Redesigning an antibody Fv against a Haloarcula protein

The surface this antibody covers is a patch of loops and short stretches of strand, where acidic side chains border exposed hydrophobic ones. It belongs to the target, a halobacterial output domain-containing protein from Haloarcula. The structures and binding effects described here are model predictions, and experiments might show something different.

Target: MTPQPTVGEIVAITTIDSDPLLLVCHLHDDHVTGVLLADFPTELLRRLQASDPDTATRRQLAQALGRADDRMTFTVPHTDYALVERDSSRPNPFEGETD

Starting Fv: VH: DVQLQESGPSLVKPSQTLSLTCSVTGDSVTSRSWSWIRKFPGNRLEYMGYVLRSGDSLYNPSLKSRISITRDTSKNQYYLDLNSVTTEDTATYYCANGPLSYWGQGTLVTVSA VL: DIVLTQSPATLSVTPGNSVSLSCRASQSIDDKLHWYQQKSHESPRLLIKAASTLVSGIPSRFSGSGSGTDFTLSINSVETEDFGMYFCQQFFGFPFTFGGGTKLEIK

Predicted complex (target, then binder):
């Protein structure tokens, strides 16, 4: 059993090429739903980068992005992503943002 | 209002690259994500992929070795390239916004020797 | 891939009568389903988003219902301009997929 993420946490989708990063917007029993960081408006991505996981800012961003019914959202089974913000032995998900 | 217009050849030979253009008016090509969809003879629709606001693209795995979706911000256009086509790629091709709420008129591309 | 099965494949109706079109998903997709209409020689037109939300400008005789795996598009008092193809599309999982369509034709 992989520990479940929280709303506002960033995960890496392991079943899609390049392991794209997803902001978790909704947590369900057998999957998560979220928005790819690559699809963020620039101003919202900057706010995300300035926040820590599990902050009110992260939850507010996740709620705003996940409530739009015309937004491209992704649903990912709990087996199909990796938790990347909890493992200090892995690179920080934002370390590649300057590249 | 956002409007989308497909353009490109109507006939492509097997093994060639199918190249289509979608011209976007009424919004910037960088302010949204954009999709390509195709409809085969017999009314089967297939989602092909899209280009994200960042300029990165995401592809249907069934096509990932052959497909490229790119954009040109100076022309306000985005593109489909499908390599190594066969007659099974004969379809009407549509551009659309990411959520598929605005569609172009479609363009029929026939792949024939 | 998530499979959407539409039934019936063809539905014959006399104008003025009401019909229901079915779309069934191979797994739960919550309410992440769109309905489209496509008339001959036209592009698809979004009718219903997120299972039940009528798109602005679509006649009120169209409605959508369902969640999970079973979805219905209803047309009250079918008009002659309603004949054509109807597709459901899921936006729950990538790649997004479409149903095989229901042809609505005059009886």
């Amino acid at each position: 059993m992989t520990p479940q993420p929280t709303v506002g946490e960033i995960v890496a989708i392991t079943t899609i090429d390049s392991d794209p990063l997803l902001l978790v917007c909704h947590l369900h029993d057998d999957h998560v739903t979220g928005v790819l960081l690559a699809d963020f408006p620039t101003e919202l991505l900057r706010r995300l980068q300035a926040s820590d996981p599990d902050t009110a800012t992260r939850r507010q961003l996740a709620q705003a992005l996940g409530r739009a019914d015309d937004r491209m959202t992704f649903t990912v089974p709990h087996t199909d992503y990796a938790l990347v913000e909890r493992d200090s032995s892995r690179p920080n998900p934002f370390e590649g943002e300057t590249d | 209002d956002v409007q989308l217009q497909e353009s490109g050849p109507s006939l492509v030979k097997p093994s060639q690259t199918l190249s289509l253009t979608c011209s976007v008016t009424g919004d910037s090509v960088t302010s949204r994500s954009w999709s390509w969809i195709r409809k085969f003879p017999g009314n089967r629709l297939e989602y092909m992929g899209y280009v994200l606001r960042s300029g990165d693209s995401l592809y249907n795995p069934s096509l990932k070795s052959r497909i490229s979706i790119t954009r040109d911000t100076s022309k306000n256009q985005y593109y489909l390239d499908l390599n190594s086509v066969t007659t099974e790629d004969t379809a009407t091709y549509y551009c659309a916004n990411g959520p598929l709420s605005y569609w172009g008129q479609g363009t029929l591309v026939t792949v024939s020797a | 891939d998530i499979v959407l099965t539409q039934s019936p494949a063809t539905l014959s109706v006399t104008p003025g009568n009401s019909v229901s079109l079915s779309c069934r998903a191979s797994q739960s997709i919550d309410d992440k389903l769109h309905w489209y209409q496509q008339k001959s020689h036209e592009s698809p037109r979004l009718l219903i988003k997120a299972a039940s939300t009528l798109v602005s400008g679509i006649p009120s005789r169209f409605s959508g219902s369902g969640s999970g795996t079973d979805f219905t598009l209803s047309i009250n008092s079918v008009e002659t301009e309603d004949f054509g193809m109807y597709f459901c599309q899921q936006f729950f999982g990538f790649p997004f997929t479409f149903g095989g369509g229901t042809k609505l034709e005059i009886k």

HC and LC mark the antibody's heavy and light chains, each numbered sequentially. Initially, CDR-H2 lies against target Ala38, Asp39, Met72 and Phe74, CDR-H3 meets target Asp70, and CDR-L3 covers target His31, Met72, Phe74 and Thr75. Each trial modifies the best design so far, the incumbent, and is compared with it.

Trial 1. HC Gly98→Val and HC Pro99→Leu in CDR-H3 accompany LC Phe92→Leu in CDR-L3. The glycine grazes target Met72, the proline rests on Asp70, and the phenylalanine lies against His31 and Thr75, hydrogen-bonding to the latter through its backbone. Predicted affinity decreases, and the starting design stays. The variant has no reliable pose, so contacts cannot identify the substitution responsible.

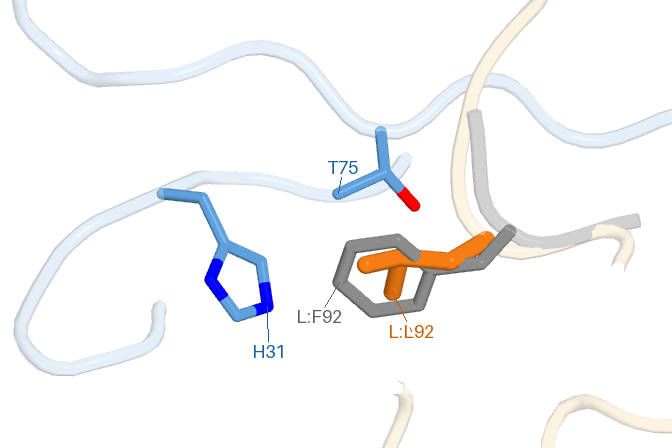
LC Phe92→Leu, overlaid on the earlier pose by target His31 and Thr75, with the old side chain gray, the new orange and target residues blue. Each close-up shows one of several predicted models, with close polar atoms joined by dashes; the text follows the consensus of the predictions, so the two can differ.

Trial 2. HC Pro99→Leu is paired with LC Phe94→Tyr in CDR-L3, replacing residues that touch target Asp70 and Phe74, respectively. Predicted affinity increases, making this the incumbent. The leucine spans target Asp70, Arg71 and Met72, the tyrosine adds Ile16 while keeping Phe74, and HC Arg53 gains contact with target Phe40. Broader packing probably helps, though the credit cannot be divided.

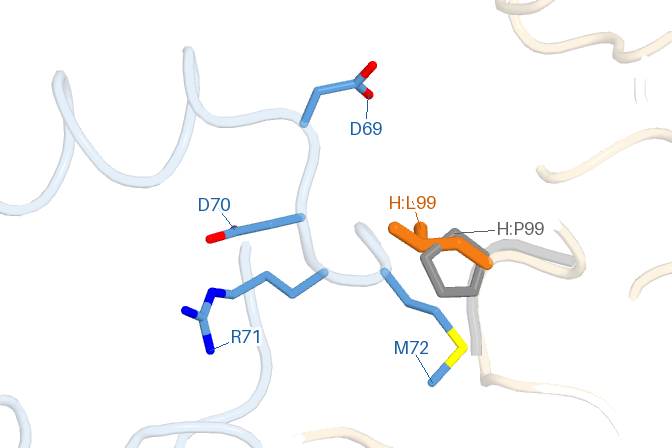
HC Pro99→Leu beside target Asp69, Asp70, Arg71 and Met72.

Trial 3. LC Tyr94→Arg and LC Phe96→Gln alter CDR-L3, where both rings now contact target Phe74 and the tyrosine also meets Ile16. The result is a large decrease in predicted affinity, and neither is kept. No pose can be trusted, but flexible, polar side chains are plausibly poor cover for this hydrophobic patch.

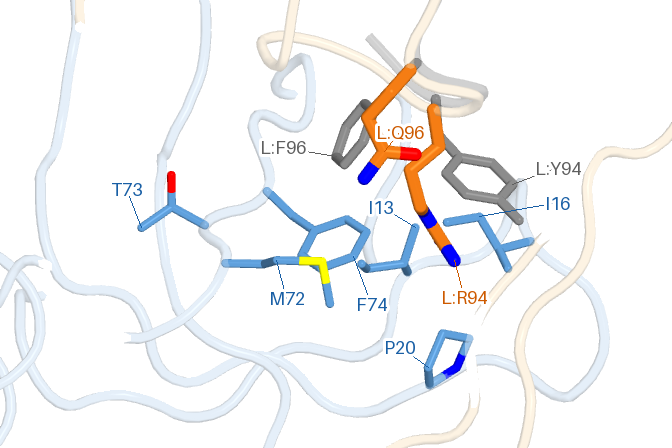
LC Tyr94→Arg and Phe96→Gln, overlaid on the earlier pose near target Ile16, Met72 and Phe74.

Trial 4. LC Lys32→Arg in CDR-L1 joins LC Phe91→His and Phe96→Tyr in CDR-L3. Lys32 brushes target Thr33 and Thr75, Phe91 brushes Thr73 and Thr75, and Phe96 sits on Phe74. Predicted affinity is essentially unchanged, so the incumbent stands. The tyrosine contacts target Met72 and hydrogen-bonds to the Thr73 backbone, while the arginine remains marginal and the histidine has no lasting contact. Small gains and losses may cancel.

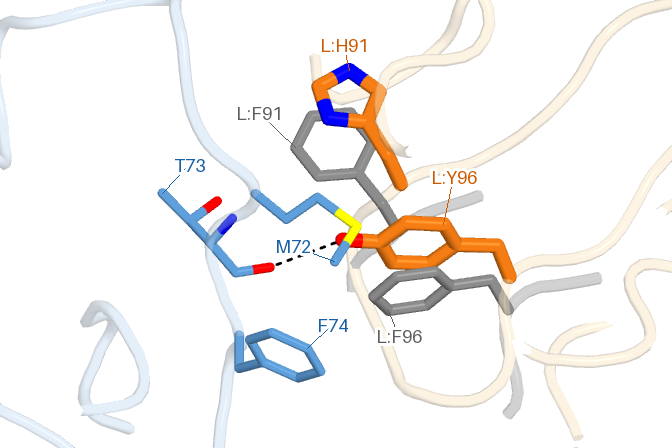
LC Phe96→Tyr and Phe91→His near target Met72, Thr73 and Phe74.

Trial 5. HC Leu52→Ile changes a CDR-H2 residue that lies against target Ala38 and Asp39. Predicted affinity decreases sharply, and the leucine stays. There is no dependable pose to inspect. Since these side chains are isomers, shape is the likely issue: branching next to the backbone may not suit this site.

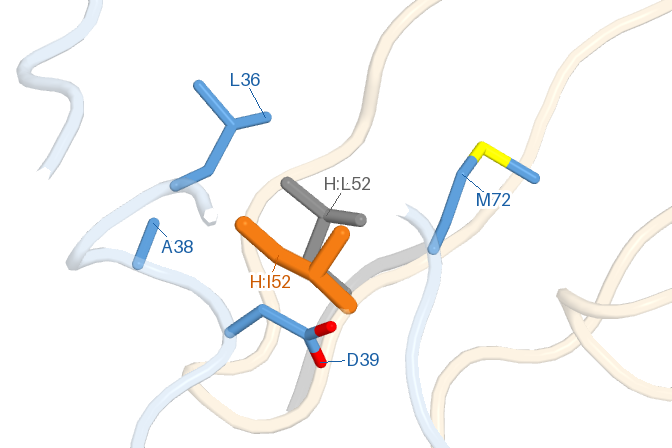
HC Leu52→Ile with target Leu36, Ala38, Asp39 and Met72.

Trial 6. The substitutions are HC Ser54→Thr in CDR-H2, LC Asp30→Glu in CDR-L1 and LC Phe91→His. The serine touches target Ala38 and hydrogen-bonds to its backbone, while the aspartate only skims His31 and the phenylalanine Thr73 and Thr75. Predicted affinity increases, and all three carry forward. The threonine preserves the serine's interactions, the histidine grazes target Thr73, and the glutamate hydrogen-bonds to His31. Its longer reach is an attractive explanation, but is not tested alone.

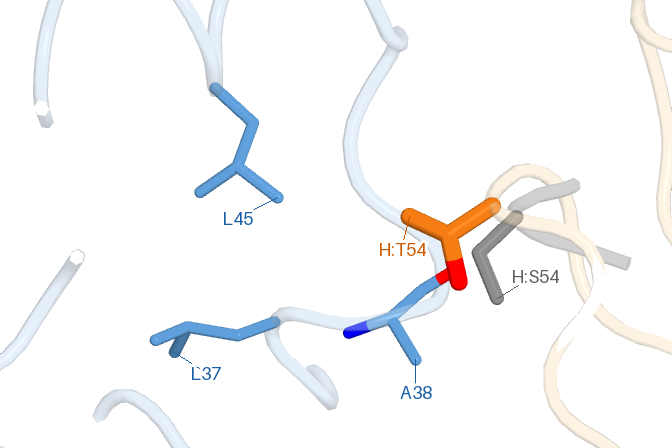
HC Ser54→Thr beside target Leu37, Ala38 and Leu45.

Trial 7. HC Asp56→Tyr in CDR-H2 comes with HC Gly98→Glu and Leu99→Ile. The aspartate contacts target Ala38, the glycine skims Met72, and the leucine covers Asp70 through Met72. Predicted affinity decreases, and the set is dropped. The tyrosine hydrogen-bonds to the target Asp17 backbone and HC Ser33 to target Asp39, but the isoleucine makes only glancing contact and HC Arg53 loses its backbone bond to target Ala38. Those losses may outweigh the gains, especially as the glutamate brings negative charge against target Asp70, albeit beside Arg71.

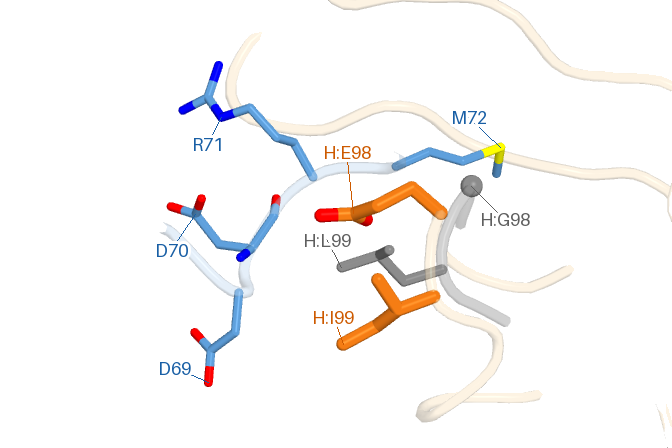
HC Leu99→Ile and Gly98→Glu along target Asp69 through Met72.

Trial 8. HC Leu52→Arg and HC Gly98→Asp replace the leucine on target Ala38 and Asp39 and the glycine near Met72. Predicted affinity decreases steeply, leaving the incumbent in place. The pose shifts and the arginine packs only against target Ala38. Although new contacts form elsewhere, HC Arg53 loses its backbone bonds to target Ala38 and Asp39 and its salt bridge to Asp39, which probably accounts for much of the cost.

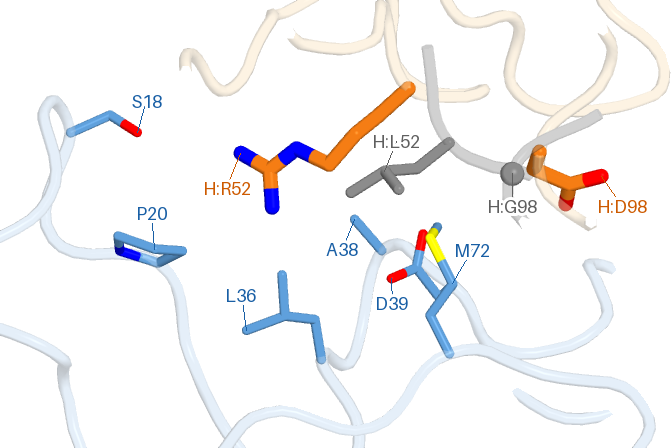
HC Leu52→Arg and Gly98→Asp with target Ala38, Asp39 and Met72.

Trial 9. HC Leu52→His puts a polar ring where the leucine meets target Ala38 and Asp39. A large decrease in predicted affinity rules it out. No credible pose emerges, but the variants at this position together suggest a requirement for leucine's particular nonpolar shape.

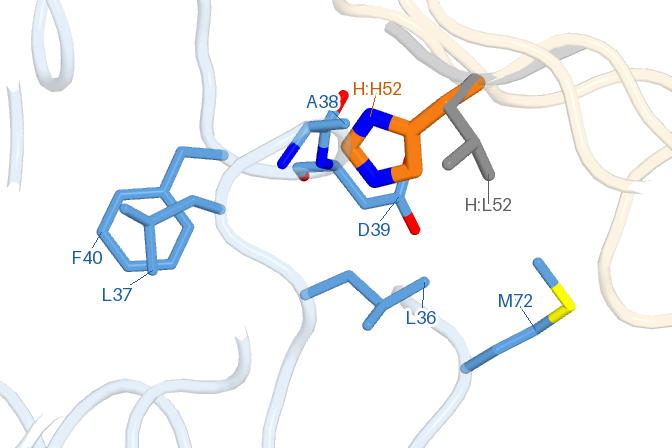
HC Leu52→His, overlaid on the earlier pose beside target Ala38, Asp39 and Phe40.

Trial 10. HC Tyr50→Asp in CDR-H2 is combined with LC Phe92→Leu. The tyrosine covers target Met72 and Phe74, while the phenylalanine rests on Thr75 with a backbone hydrogen bond. Predicted affinity decreases greatly, and both are discarded. The aspartate touches only target Met72, and the leucine stays on Thr75 without the hydrogen bond. Placing a carboxylate against methionine is probably costly, though either substitution could contribute.

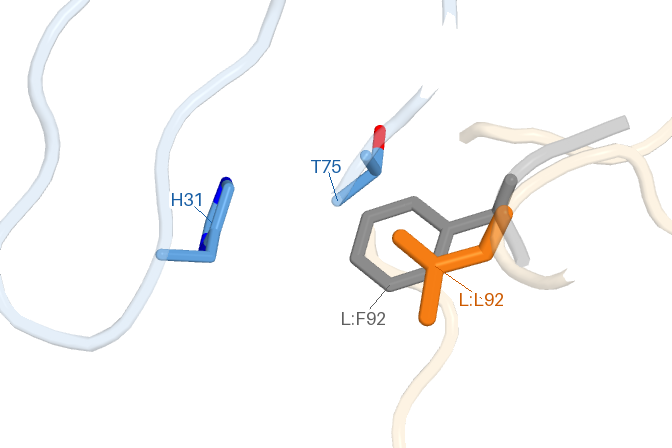
LC Phe92→Leu near target His31 and Thr75.

Trial 11. HC Asp56→Arg reverses the charge of a residue touching target Ala38. Predicted affinity increases, giving a new incumbent. The arginine keeps that contact, extends to target Pro20, hydrogen-bonds to the Ser18 backbone and forms a salt bridge with Glu97. A long, positive side chain appears to complement this acidic region better than a short, negative one.

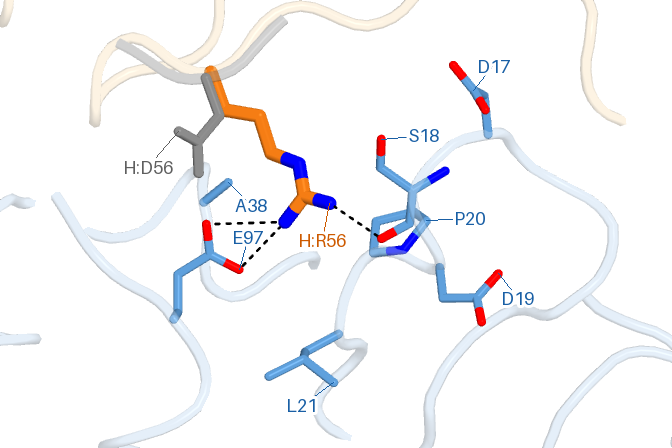
HC Asp56→Arg among target Ser18, Pro20, Ala38 and Glu97.

Trial 12. HC Arg56→Lys changes the residue engaging target Ser18, Pro20, Ala38 and Glu97, while HC Leu58→Trp enlarges a CDR-H2 neighbor on target Phe74. With these, predicted affinity decreases sharply, and the incumbent is retained. The lysine finds no stable partner. The tryptophan lies on target Ile16 and Pro20, LC Tyr94 loses Ile16, and LC Lys49 gains a salt bridge to target Asp69. Losing the guanidinium and crowding the tyrosine may both matter.

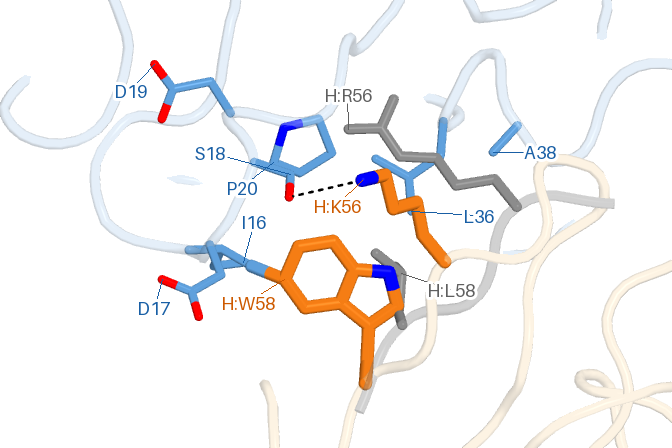
HC Arg56→Lys and Leu58→Trp near target Ile16, Ser18, Pro20 and Ala38.

Trial 13. HC Leu52→Ile is tried with HC Leu99→Met, affecting the contacts with target Ala38 and Asp39 and with Asp70 through Met72. Predicted affinity decreases heavily, so both leucines remain. The pose is uncertain. Because the isoleucine did comparable harm alone, this says little about the methionine.

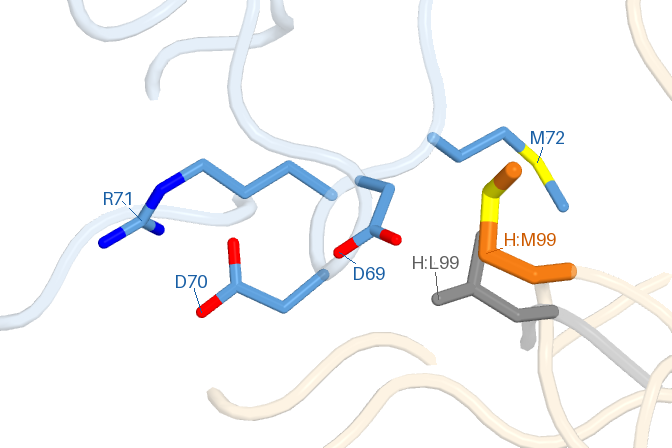
HC Leu99→Met beside target Asp69 through Met72.

Trial 14. HC Tyr50→Val shrinks the side chain covering target Met72 and Phe74. Predicted affinity increases, and the valine enters the incumbent. It retains only the Met72 contact, while LC Phe92 regains a backbone-to-backbone hydrogen bond with target Thr75. A compact side chain may let the Fv seat better, provided it is nonpolar, unlike the earlier aspartate.

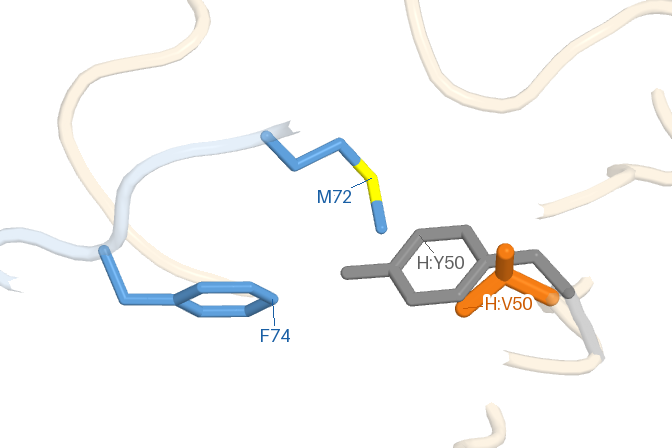
HC Tyr50→Val with target Met72 and Phe74.

Trial 15. HC Arg53→Tyr replaces a well-connected CDR-H2 residue. The arginine's backbone bonds to target Ala38 and Asp39, and its side chain forms a salt bridge with Asp39, bonds to the Asp70 backbone and lies against Phe40 and the like-charged Arg71. The decrease in predicted affinity is large, and the arginine stays. Tyrosine keeps the backbone bonds and contacts target Asp39 through Pro41, but lacks the salt bridge and the link to Asp70, the likely cause. HC Leu58 also loses target Pro20.

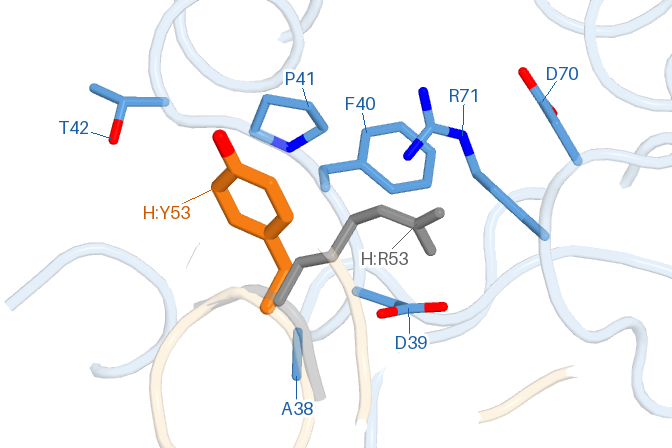
HC Arg53→Tyr among target Asp39, Phe40, Pro41, Asp70 and Arg71.

Trial 16. HC Val50→Met lengthens the side chain resting on target Met72. Predicted affinity decreases, so valine is kept. The methionine reaches target Phe74, but HC Leu58 loses target Pro20 and LC Phe92 loses its backbone-to-backbone bond with target Thr75. Extra bulk here seems to disturb the fit elsewhere.

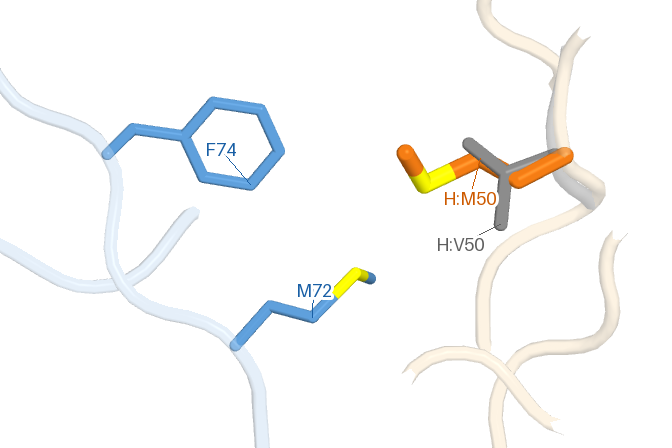
HC Val50→Met against target Met72 and Phe74.

Trial 17. HC Arg53→Lys, HC Leu99→Phe and LC Tyr94→Arg alter the residues that respectively bridge target Asp39 and Asp70, cover Asp70 through Met72, and contact Ile16 and Phe74. Predicted affinity decreases drastically, and none is adopted. Without a reliable pose, the cause cannot be assigned, although the same LC arginine also featured in the large loss of trial 3.

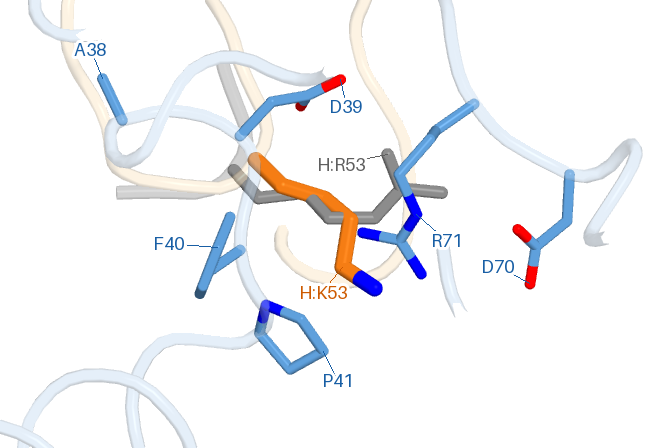
HC Arg53→Lys, overlaid on the earlier pose near target Asp39, Phe40, Asp70 and Arg71.

Trial 18. HC Arg53→Gly removes the side chain linking target Asp39, Phe40, Asp70 and Arg71. Predicted affinity decreases sharply, and the incumbent holds. The backbone bonds to target Ala38 and Asp39 survive, implying that the arginine side chain itself contributes substantially.

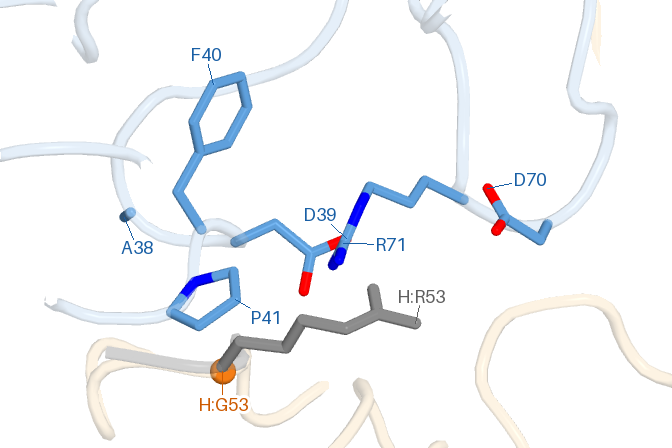
HC Arg53→Gly with target Ala38, Asp39, Phe40, Asp70 and Arg71.

The best design overall comes from trial 14. It carries HC Tyr50→Val, Ser54→Thr, Asp56→Arg and Pro99→Leu, with LC Asp30→Glu, Phe91→His and Phe94→Tyr. Its interface is modelled with confidence, and its predicted affinity is far above the starting design's.

Final Fv: VH: DVQLQESGPSLVKPSQTLSLTCSVTGDSVTSRSWSWIRKFPGNRLEYMGVVLRTGRSLYNPSLKSRISITRDTSKNQYYLDLNSVTTEDTATYYCANGLLSYWGQGTLVTVSA VL: DIVLTQSPATLSVTPGNSVSLSCRASQSIEDKLHWYQQKSHESPRLLIKAASTLVSGIPSRFSGSGSGTDFTLSINSVETEDFGMYFCQQHFGYPFTFGGGTKLEIK

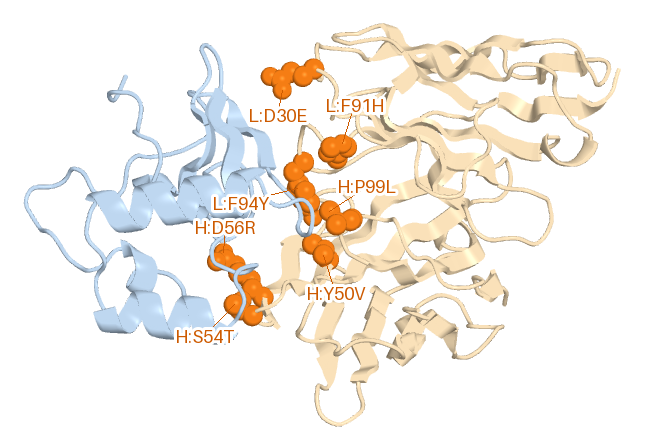
The final complex, with the target pale blue, the binder pale orange and side chains that differ from the start as orange spheres.

Against this target, the predictions favor an interface centered on CDR-H2, with backbone hydrogen bonds to target Ala38 and Asp39. They prefer leucine at HC 52, arginine at HC 53 for target Asp39 and Asp70, and arginine at HC 56 for target Ser18 and Glu97. HC 50 does best with a small, nonpolar valine against target Met72.

Supported less directly, because they were changed only in combinations, are leucines at HC 58 and 99, aromatic rings at LC 94 and 96 over the target's Ile16, Met72 and Phe74 patch, and phenylalanine at LC 92 on target Thr75. The same caution applies to threonine at HC 54 and glutamate at LC 30, which reaches target His31.

The predictions argue against replacing HC Leu52, even with its isomer, giving up either arginine, or putting bulk or negative charge at HC 50. More tentatively, they disfavor replacing HC Gly98 or exchanging the CDR-L3 rings at LC 94 and 96 for flexible, polar side chains.